Substitutions in an antibody Fv against myotubularin related protein 7

The target was myotubularin related protein 7, with this sequence: MEHIRTPKVENVRLVDRVSPKKAALGTLYLTATHVIFVENSPDTRKETWILHSQISTIEKQATTATGCPLLIRCKNFQIIQLIIPQERDCHDVYISLIRLARPGS

The starting Fv, numbered sequentially along each chain, was: VH: EVQLQQSGAELVRPGASVKLSCTASGFTDTIHFIHWVKQRPEQGLEWIGRIDTGSGSTEYDPSFQGKATITADTSSNTAYLELSSLTSEDTAVYYCTRPSIENLILRLYWGQGTSVTVSS VL: DIQMTQSPASLSASVGETVTITCRASGNINRILAWYQQKQGKSPQLLVYNAKSLADGVPSRFSGSGSGTQYSLKINSLQPEDFGSYYCQHYYLSSPLTFGGGTKLEVK

Backbone model:
Amino acid sequence: MEHIRTPKVENVRLVDRVSPKKAALGTLYLTATHVIFVENSPDTRKETWILHSQISTIEKQATTATGCPLLIRCKNFQIIQLIIPQERDCHDVYISLIRLARPGS
Amino acid sequence: EVQLQQSGAELVRPGASVKLSCTASGFTDTIHFIHWVKQRPEQGLEWIGRIDTGSGSTEYDPSFQGKATITADTSSNTAYLELSSLTSEDTAVYYCTRPSIENLILRLYWGQGTSVTVSS
Amino acid sequence: DIQMTQSPASLSASVGETVTITCRASGNINRILAWYQQKQGKSPQLLVYNAKSLADGVPSRFSGSGSGTQYSLKINSLQPEDFGSYYCQHYYLSSPLTFGGGTKLEVK
Repeated sequence: MEHIRTPKVENVRLVDRVSPKKAALGTLYLTATHVIFVENSPDTRKETWILHSQISTIEKQATTATGCPLLIRCKNFQIIQLIIPQERDCHDVYISLIRLARPGS
Repeated sequence: EVQLQQSGAELVRPGASVKLSCTASGFTDTIHFIHWVKQRPEQGLEWIGRIDTGSGSTEYDPSFQGKATITADTSSNTAYLELSSLTSEDTAVYYCTRPSIENLILRLYWGQGTSVTVSS
Repeated sequence: DIQMTQSPASLSASVGETVTITCRASGNINRILAWYQQKQGKSPQLLVYNAKSLADGVPSRFSGSGSGTQYSLKINSLQPEDFGSYYCQHYYLSSPLTFGGGTKLEVK
């Protein structure tokens, strides 16, 4: 069993890198194969799925007043930036992704 | 074990309404989504809609807006599908399905289906 | 919205034959694809998730493959219990579920 300490994290913001002030609030889920972000909006169908094998780098940035930034770069040059409200959750997600995605291999 | 148990078969008249149920048991994850799917005789699978049982939010396929109403009762882990103004086009088997993440594996579990027959 | 095109719509084969069923997605679905078997009068039964992972209890004669927009289900050495309908599905947690049109596999 992979040791995932936090398989679900609420109140995560997905930052729109084109319009950074338009961050989507949602819930982050981790599986053995994907990172999944589901926007909290009641009538939205926006889900972002990232296959672990497509992740090239994962960077945990310094925690700020708005939360802990986590930057995921994909092999197709897609960049996903998450802001996780609690540092402990951000650390747990980061460690889990490093083990599941094995970036740099 | 995980289970989605659906209510029994319905034989109803045109113009009536029917309310189907789907009760979840044995799930240990915190995923709150229940989807409903329609399958007419000898036809494929059609998505009707989904409820987030945690927030109560719903989403419907446009072709089912006005036809279907999805509700839930979290105290009994039950989701409901109500179909109104029934016609012969509503004769089908109706399934509930629920995503689950157990041991990092995401799968959709299915109920056994409820047959609805609309007979004039 | 992603649309799934499944082919063939029907297929006749004999016990012992190998068959392949395909699904094409209108856009890249990153292996977010499941295959189901459905026997008459029963709910769909999961065969494959994440494009190529076999569900528990599914015989190794079933295999899934594909990436991007093209996916396949292969059944080696058909057994009598394998006849029925097969569906591919692009799936989500909360977003609409999308199904292929289905393949009816019949004994020749």

All structures and outcomes here were computed by prediction, and none was tested by experiment.

The first variant combined heavy L106Y with light S95P, and predicted affinity decreased sharply. Heavy L106 in CDR-H3 had rested against target T31, while light S95 in CDR-L3 had hydrogen-bonded to target E47 and the backbone of R45. Proline lacks both a hydroxyl and a backbone NH, a plausible cost, but the variant could not be placed reliably and neither substitution was isolated.

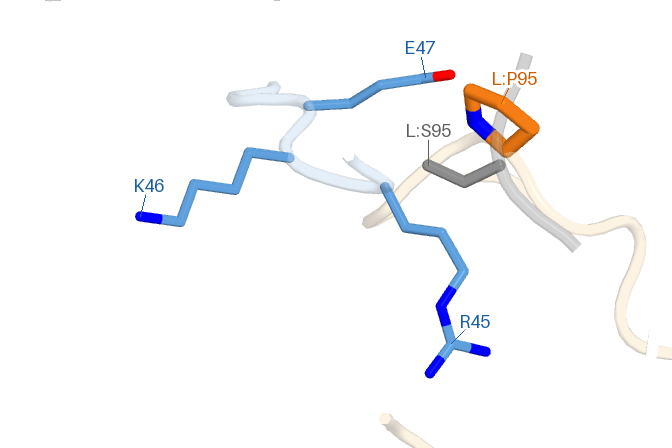
Light S95P overlaid on the earlier pose near target R45, K46 and E47, with the old side chain gray, the new one orange and target residues blue. The close-ups each come from a single predicted structure, whose polar contacts are dashed; some don't hold up in repeat predictions, and the text doesn't count them.

Light N30S, in CDR-L1, left predicted affinity essentially unchanged. The asparagine had only grazed target H34 and L51. Serine made a backbone hydrogen bond to H34 with no evident benefit, and the starting design remained the incumbent.

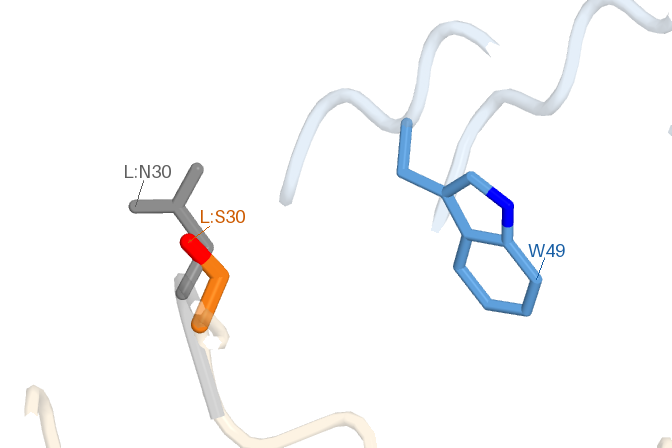
Light N30S, shown with target W49.

Light N50A together with light S94D was predicted to diminish binding greatly. N50 in CDR-L2 had touched and hydrogen-bonded to target T33, and S94 in CDR-L3 had hydrogen-bonded to target E47. No dependable pose emerged. Alanine removed a polar group and aspartate brought negative charge toward a glutamate, so either could have contributed.

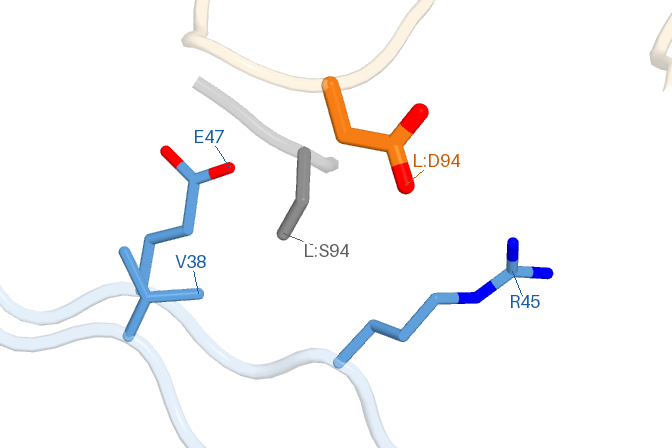
Light S94D, shown with target V38, R45 and E47.

Heavy N103D, in CDR-H3, was expected to hurt. Neither side chain made lasting contact with the target. Heavy D52 gained a salt bridge to target R45, but heavy L104 and L106 lost their packing on target T31, and light R31 left target L51. The effect seemed indirect, and the contacts did not reveal its cause.

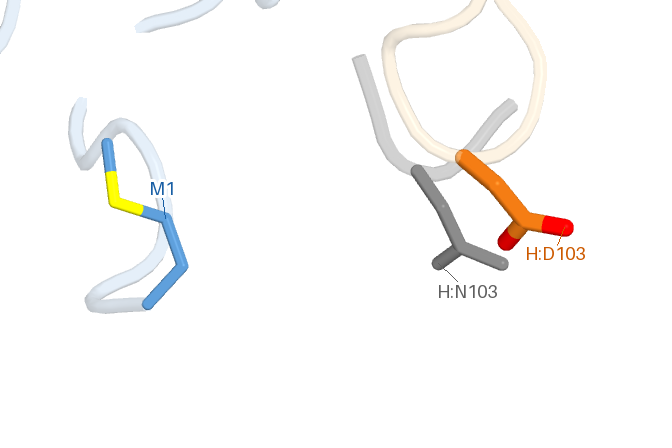
Heavy N103D, shown with target M1.

With light S94T, predicted affinity decreased. Threonine kept the hydrogen bonds to target E47 and added packing on R45. However, light S95 lost a hydrogen bond to E47, light L93 came off target I36, and heavy L106 came off target T31. The branched side chain may have unsettled its neighbours.

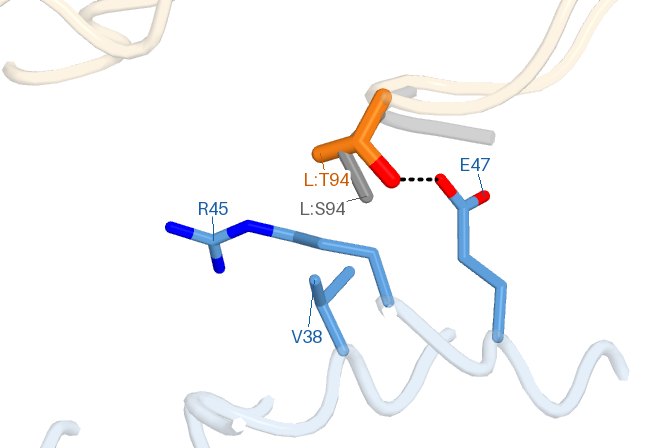
Light S94T, shown with target V38, R45 and E47.

Light I32V paired with light Y92R was predicted to boost binding. In CDR-L1, the smaller valine preserved isoleucine's packing on target H34 and W49. In CDR-L3, tyrosine had lain against target E47 and W49, whereas arginine gave up W49 and formed a salt bridge with E47. Light N50 lost its hydrogen bond to target T33. Charge pairing was an attractive explanation, although the substitutions were not separated. Both were carried forward in the new incumbent.

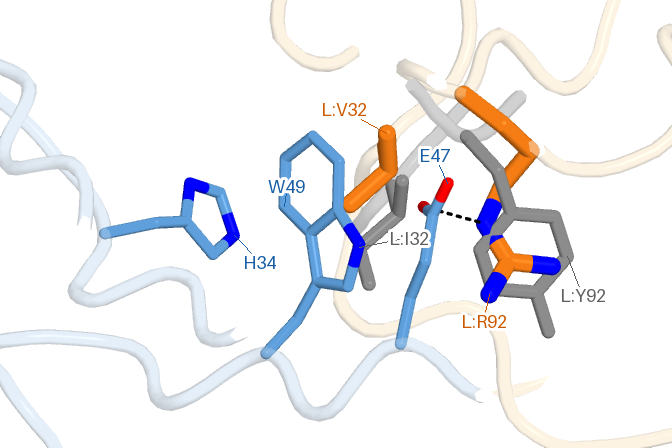
Light Y92R and I32V, shown with target H34, E47 and W49.

Predicted affinity decreased when heavy L104G was combined with light R92Y. Glycine kept the backbone hydrogen bond to target A32 but lost leucine's packing on I4, T31 and A32. Tyrosine recovered W49 at the price of the E47 salt bridge, and light N50 regained its bond to T33. Lost packing, lost charge pairing or both could have been responsible.

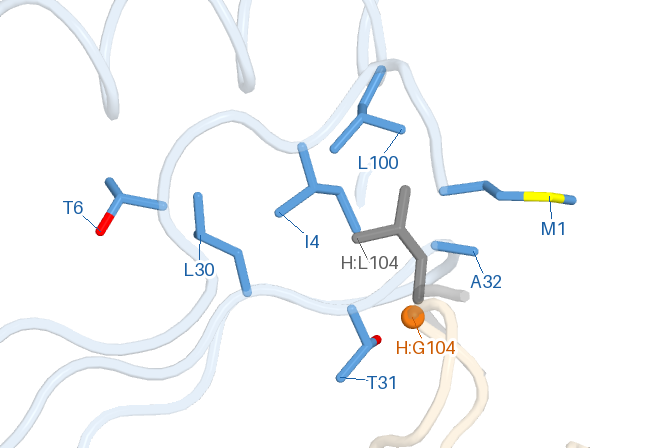
Heavy L104G, shown with target M1, I4, T6, L30, T31, A32 and L100.

Light S94D, now alone on the incumbent, was expected to hurt badly. Serine had hydrogen-bonded to target E47, and with aspartate there was again no trustworthy pose. This substitution was therefore damaging by itself, probably because its carboxylate repelled that of E47.

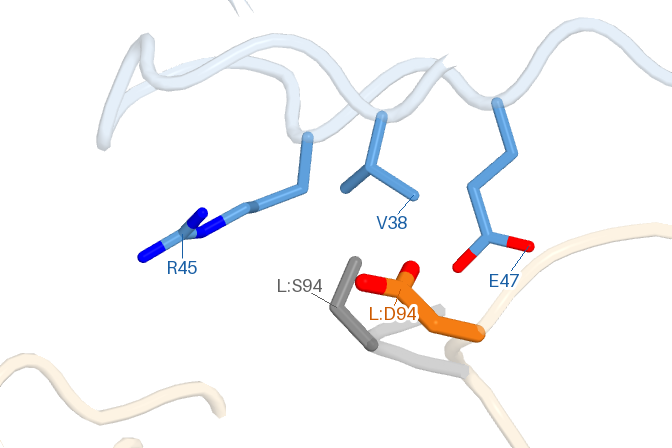
Light S94D overlaid on the earlier pose, with target V38, R45 and E47.

Light S94K increased predicted affinity. Lysine gave up serine's side-chain bond to target E47 but kept the backbone one. It lay along target V38 and hydrogen-bonded to the backbone of E39, S41 and T44, where a strand runs into a loop. Its length and terminal amine apparently suited those backbone carbonyls. Around target R45, light D1 regained a salt bridge, light P96 regained packing, and the like-charged heavy R50 was no longer close. This variant became the incumbent.

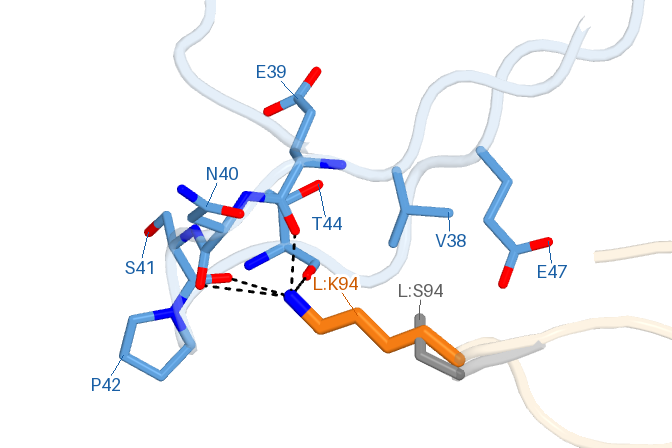
Light S94K, shown with target V38, E39, N40, S41, P42, T44 and E47.

Heavy I31V with heavy E59D was predicted to diminish binding severely. I31 in CDR-H1 had leaned on target Y29, and E59 in CDR-H2 had packed and formed a salt bridge with target R45. Each substitution preserved the chemistry while removing a carbon, so reach may have mattered. Without a credible pose, that remained a guess.

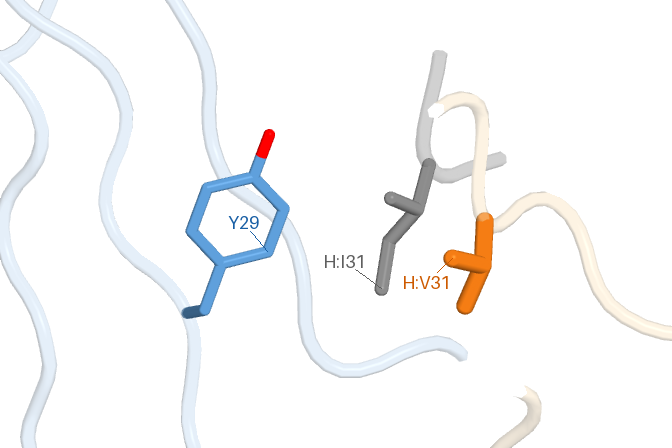
Heavy I31V overlaid on the earlier pose, with target Y29.

The combination of heavy H32D and light V32Q was expected to hurt. Heavy H32 in CDR-H1 had only brushed target K8, and aspartate found no stable partner. Light Q32 still met target W49 but lost H34, while heavy L106 lost target T31. A compact nonpolar residue may have fitted those aromatic rings better than glutamine, though the aspartate could also have played a part.

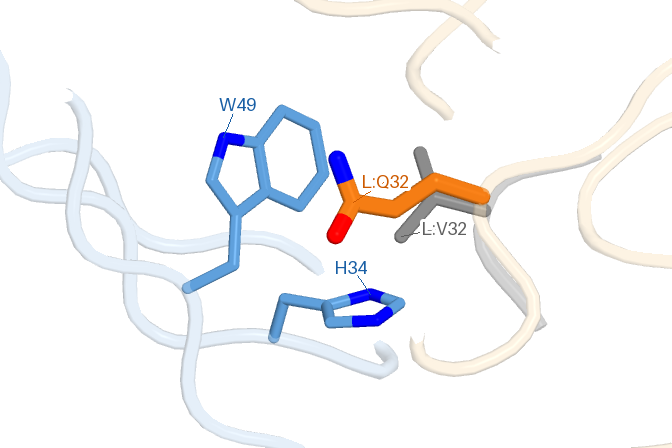
Light V32Q, shown with target H34 and W49.

Heavy L104I plus light R92N brought a large decrease in predicted affinity. The Fv adopted a different pose. Isoleucine retained the backbone bond to target A32 but packed on I4 instead of T31 and A32. Asparagine lost arginine's salt bridge, packing and hydrogen bond at target E47, and bonded through its backbone to H34. Either substitution might have driven the move.

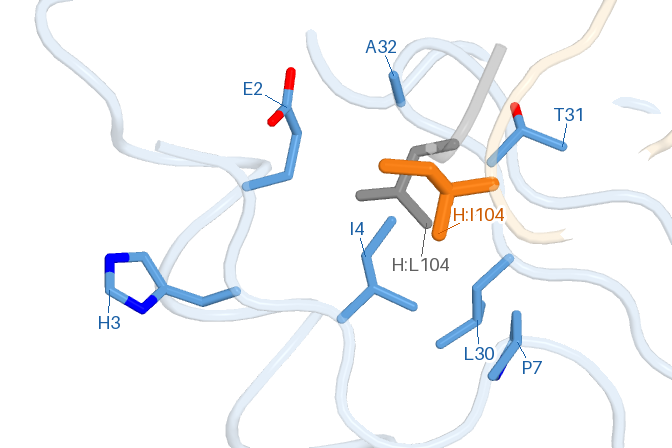
Heavy L104I, shown with target E2, H3, I4, P7, L30, T31 and A32.

Light R92P alone was predicted to diminish binding strongly. Again the pose changed, and the contacts with target E47 gave way to a backbone hydrogen bond with H34. This fitted the idea that arginine helped anchor CDR-L3, although proline could also have distorted the loop.

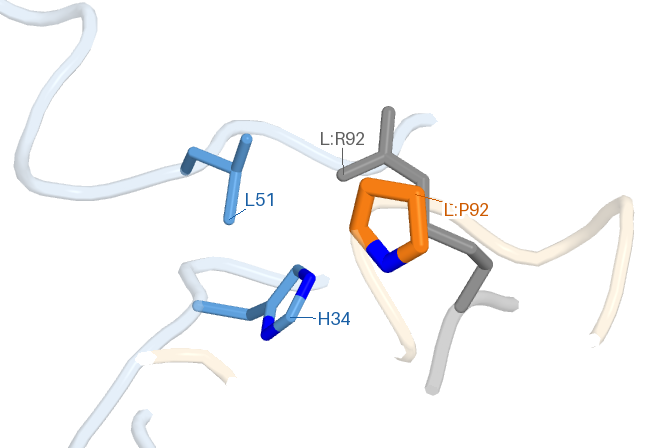
Light R92P, with the old binder overlaid on the new pose near target H34 and L51.

For light K94L, predicted affinity decreased steeply. Leucine packed on target V38 and E47 and kept the backbone bond to E47, but could not hydrogen-bond to E39, S41 or T44. Light R92 gained packing on target W49 while losing its E47 salt bridge, and light S95 lost packing on E47. Hydrophobic contact seemed a poor replacement for lysine's amine.

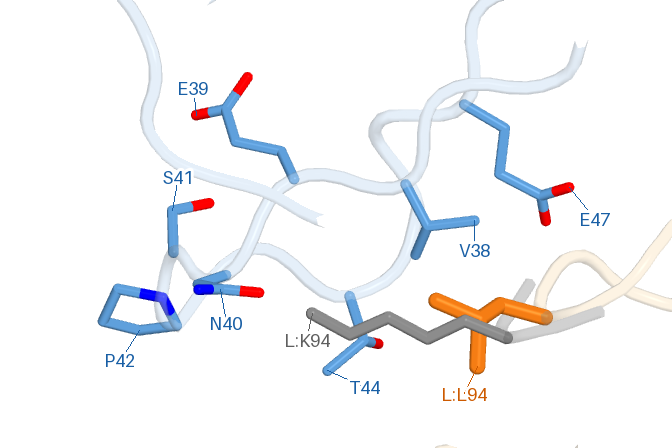
Light K94L, shown with target V38, E39, N40, S41, P42, T44 and E47.

Light R92P with light K94S was expected to hurt considerably. Proline hardly reached target E47 or W49. Serine hydrogen-bonded to E47 and touched R45, but lacked lysine's contacts with V38 and the loop beyond. The pose shifted, and heavy E59 and light D1 both lost their salt bridges to target R45. The incumbent was retained.

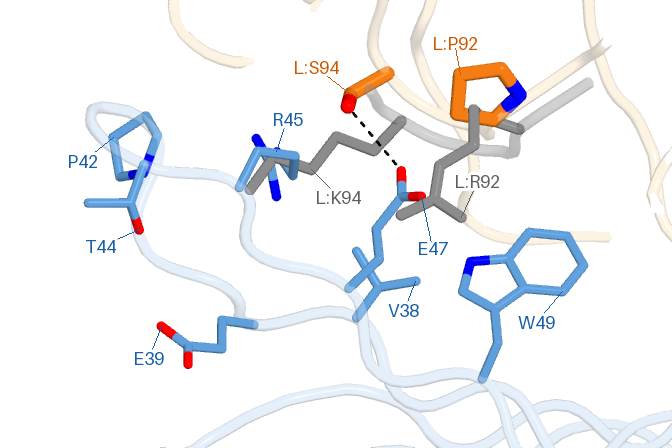
Light K94S and R92P, shown with target V38, E39, P42, T44, R45, E47 and W49.

The best design overall carried light I32V, Y92R and S94K. Its predicted affinity was far above that of the start, with moderate confidence in the modelled interface. Its sequence was: VH: EVQLQQSGAELVRPGASVKLSCTASGFTDTIHFIHWVKQRPEQGLEWIGRIDTGSGSTEYDPSFQGKATITADTSSNTAYLELSSLTSEDTAVYYCTRPSIENLILRLYWGQGTSVTVSS VL: DIQMTQSPASLSASVGETVTITCRASGNINRVLAWYQQKQGKSPQLLVYNAKSLADGVPSRFSGSGSGTQYSLKINSLQPEDFGSYYCQHYRLKSPLTFGGGTKLEVK

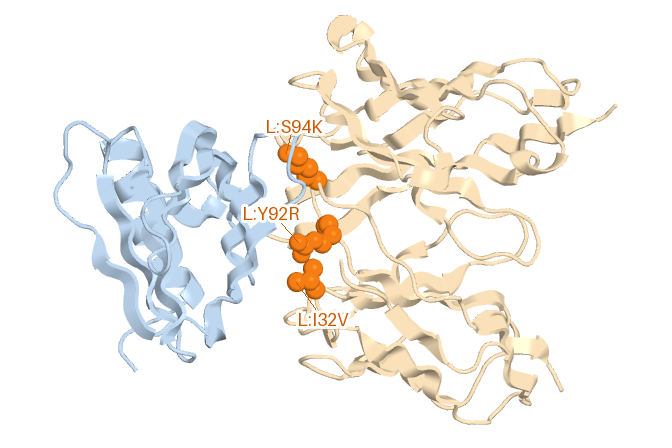
The final complex, with the target pale blue, the binder pale orange and the side chains that differ from the start as orange spheres.

The predictions favored a CDR-L3 with long, positively charged side chains near target E47. Lysine at light 94, reaching across V38 to the backbone of E39, S41 and T44, had the clearest support. Arginine at light 92 paired with E47, while light L93 and S95 supplied nonpolar packing and hydrogen bonds, respectively.

Elsewhere, the favored design offered acidic partners to target R45 through heavy E59 and light D1. It covered target H34 and W49 with a compact hydrophobe at light 32, and target Y29, T31 and A32 with aliphatic residues at heavy 31, 101, 104 and 106. Support for these preferences was less direct, coming from contacts and paired substitutions.

The predictions argued against aspartate, threonine or leucine at light 94, proline at light 92, and aspartate at heavy 103. They also gave reason for caution about proline at light 95, trimming heavy 31 and 59 together, and replacing heavy L104.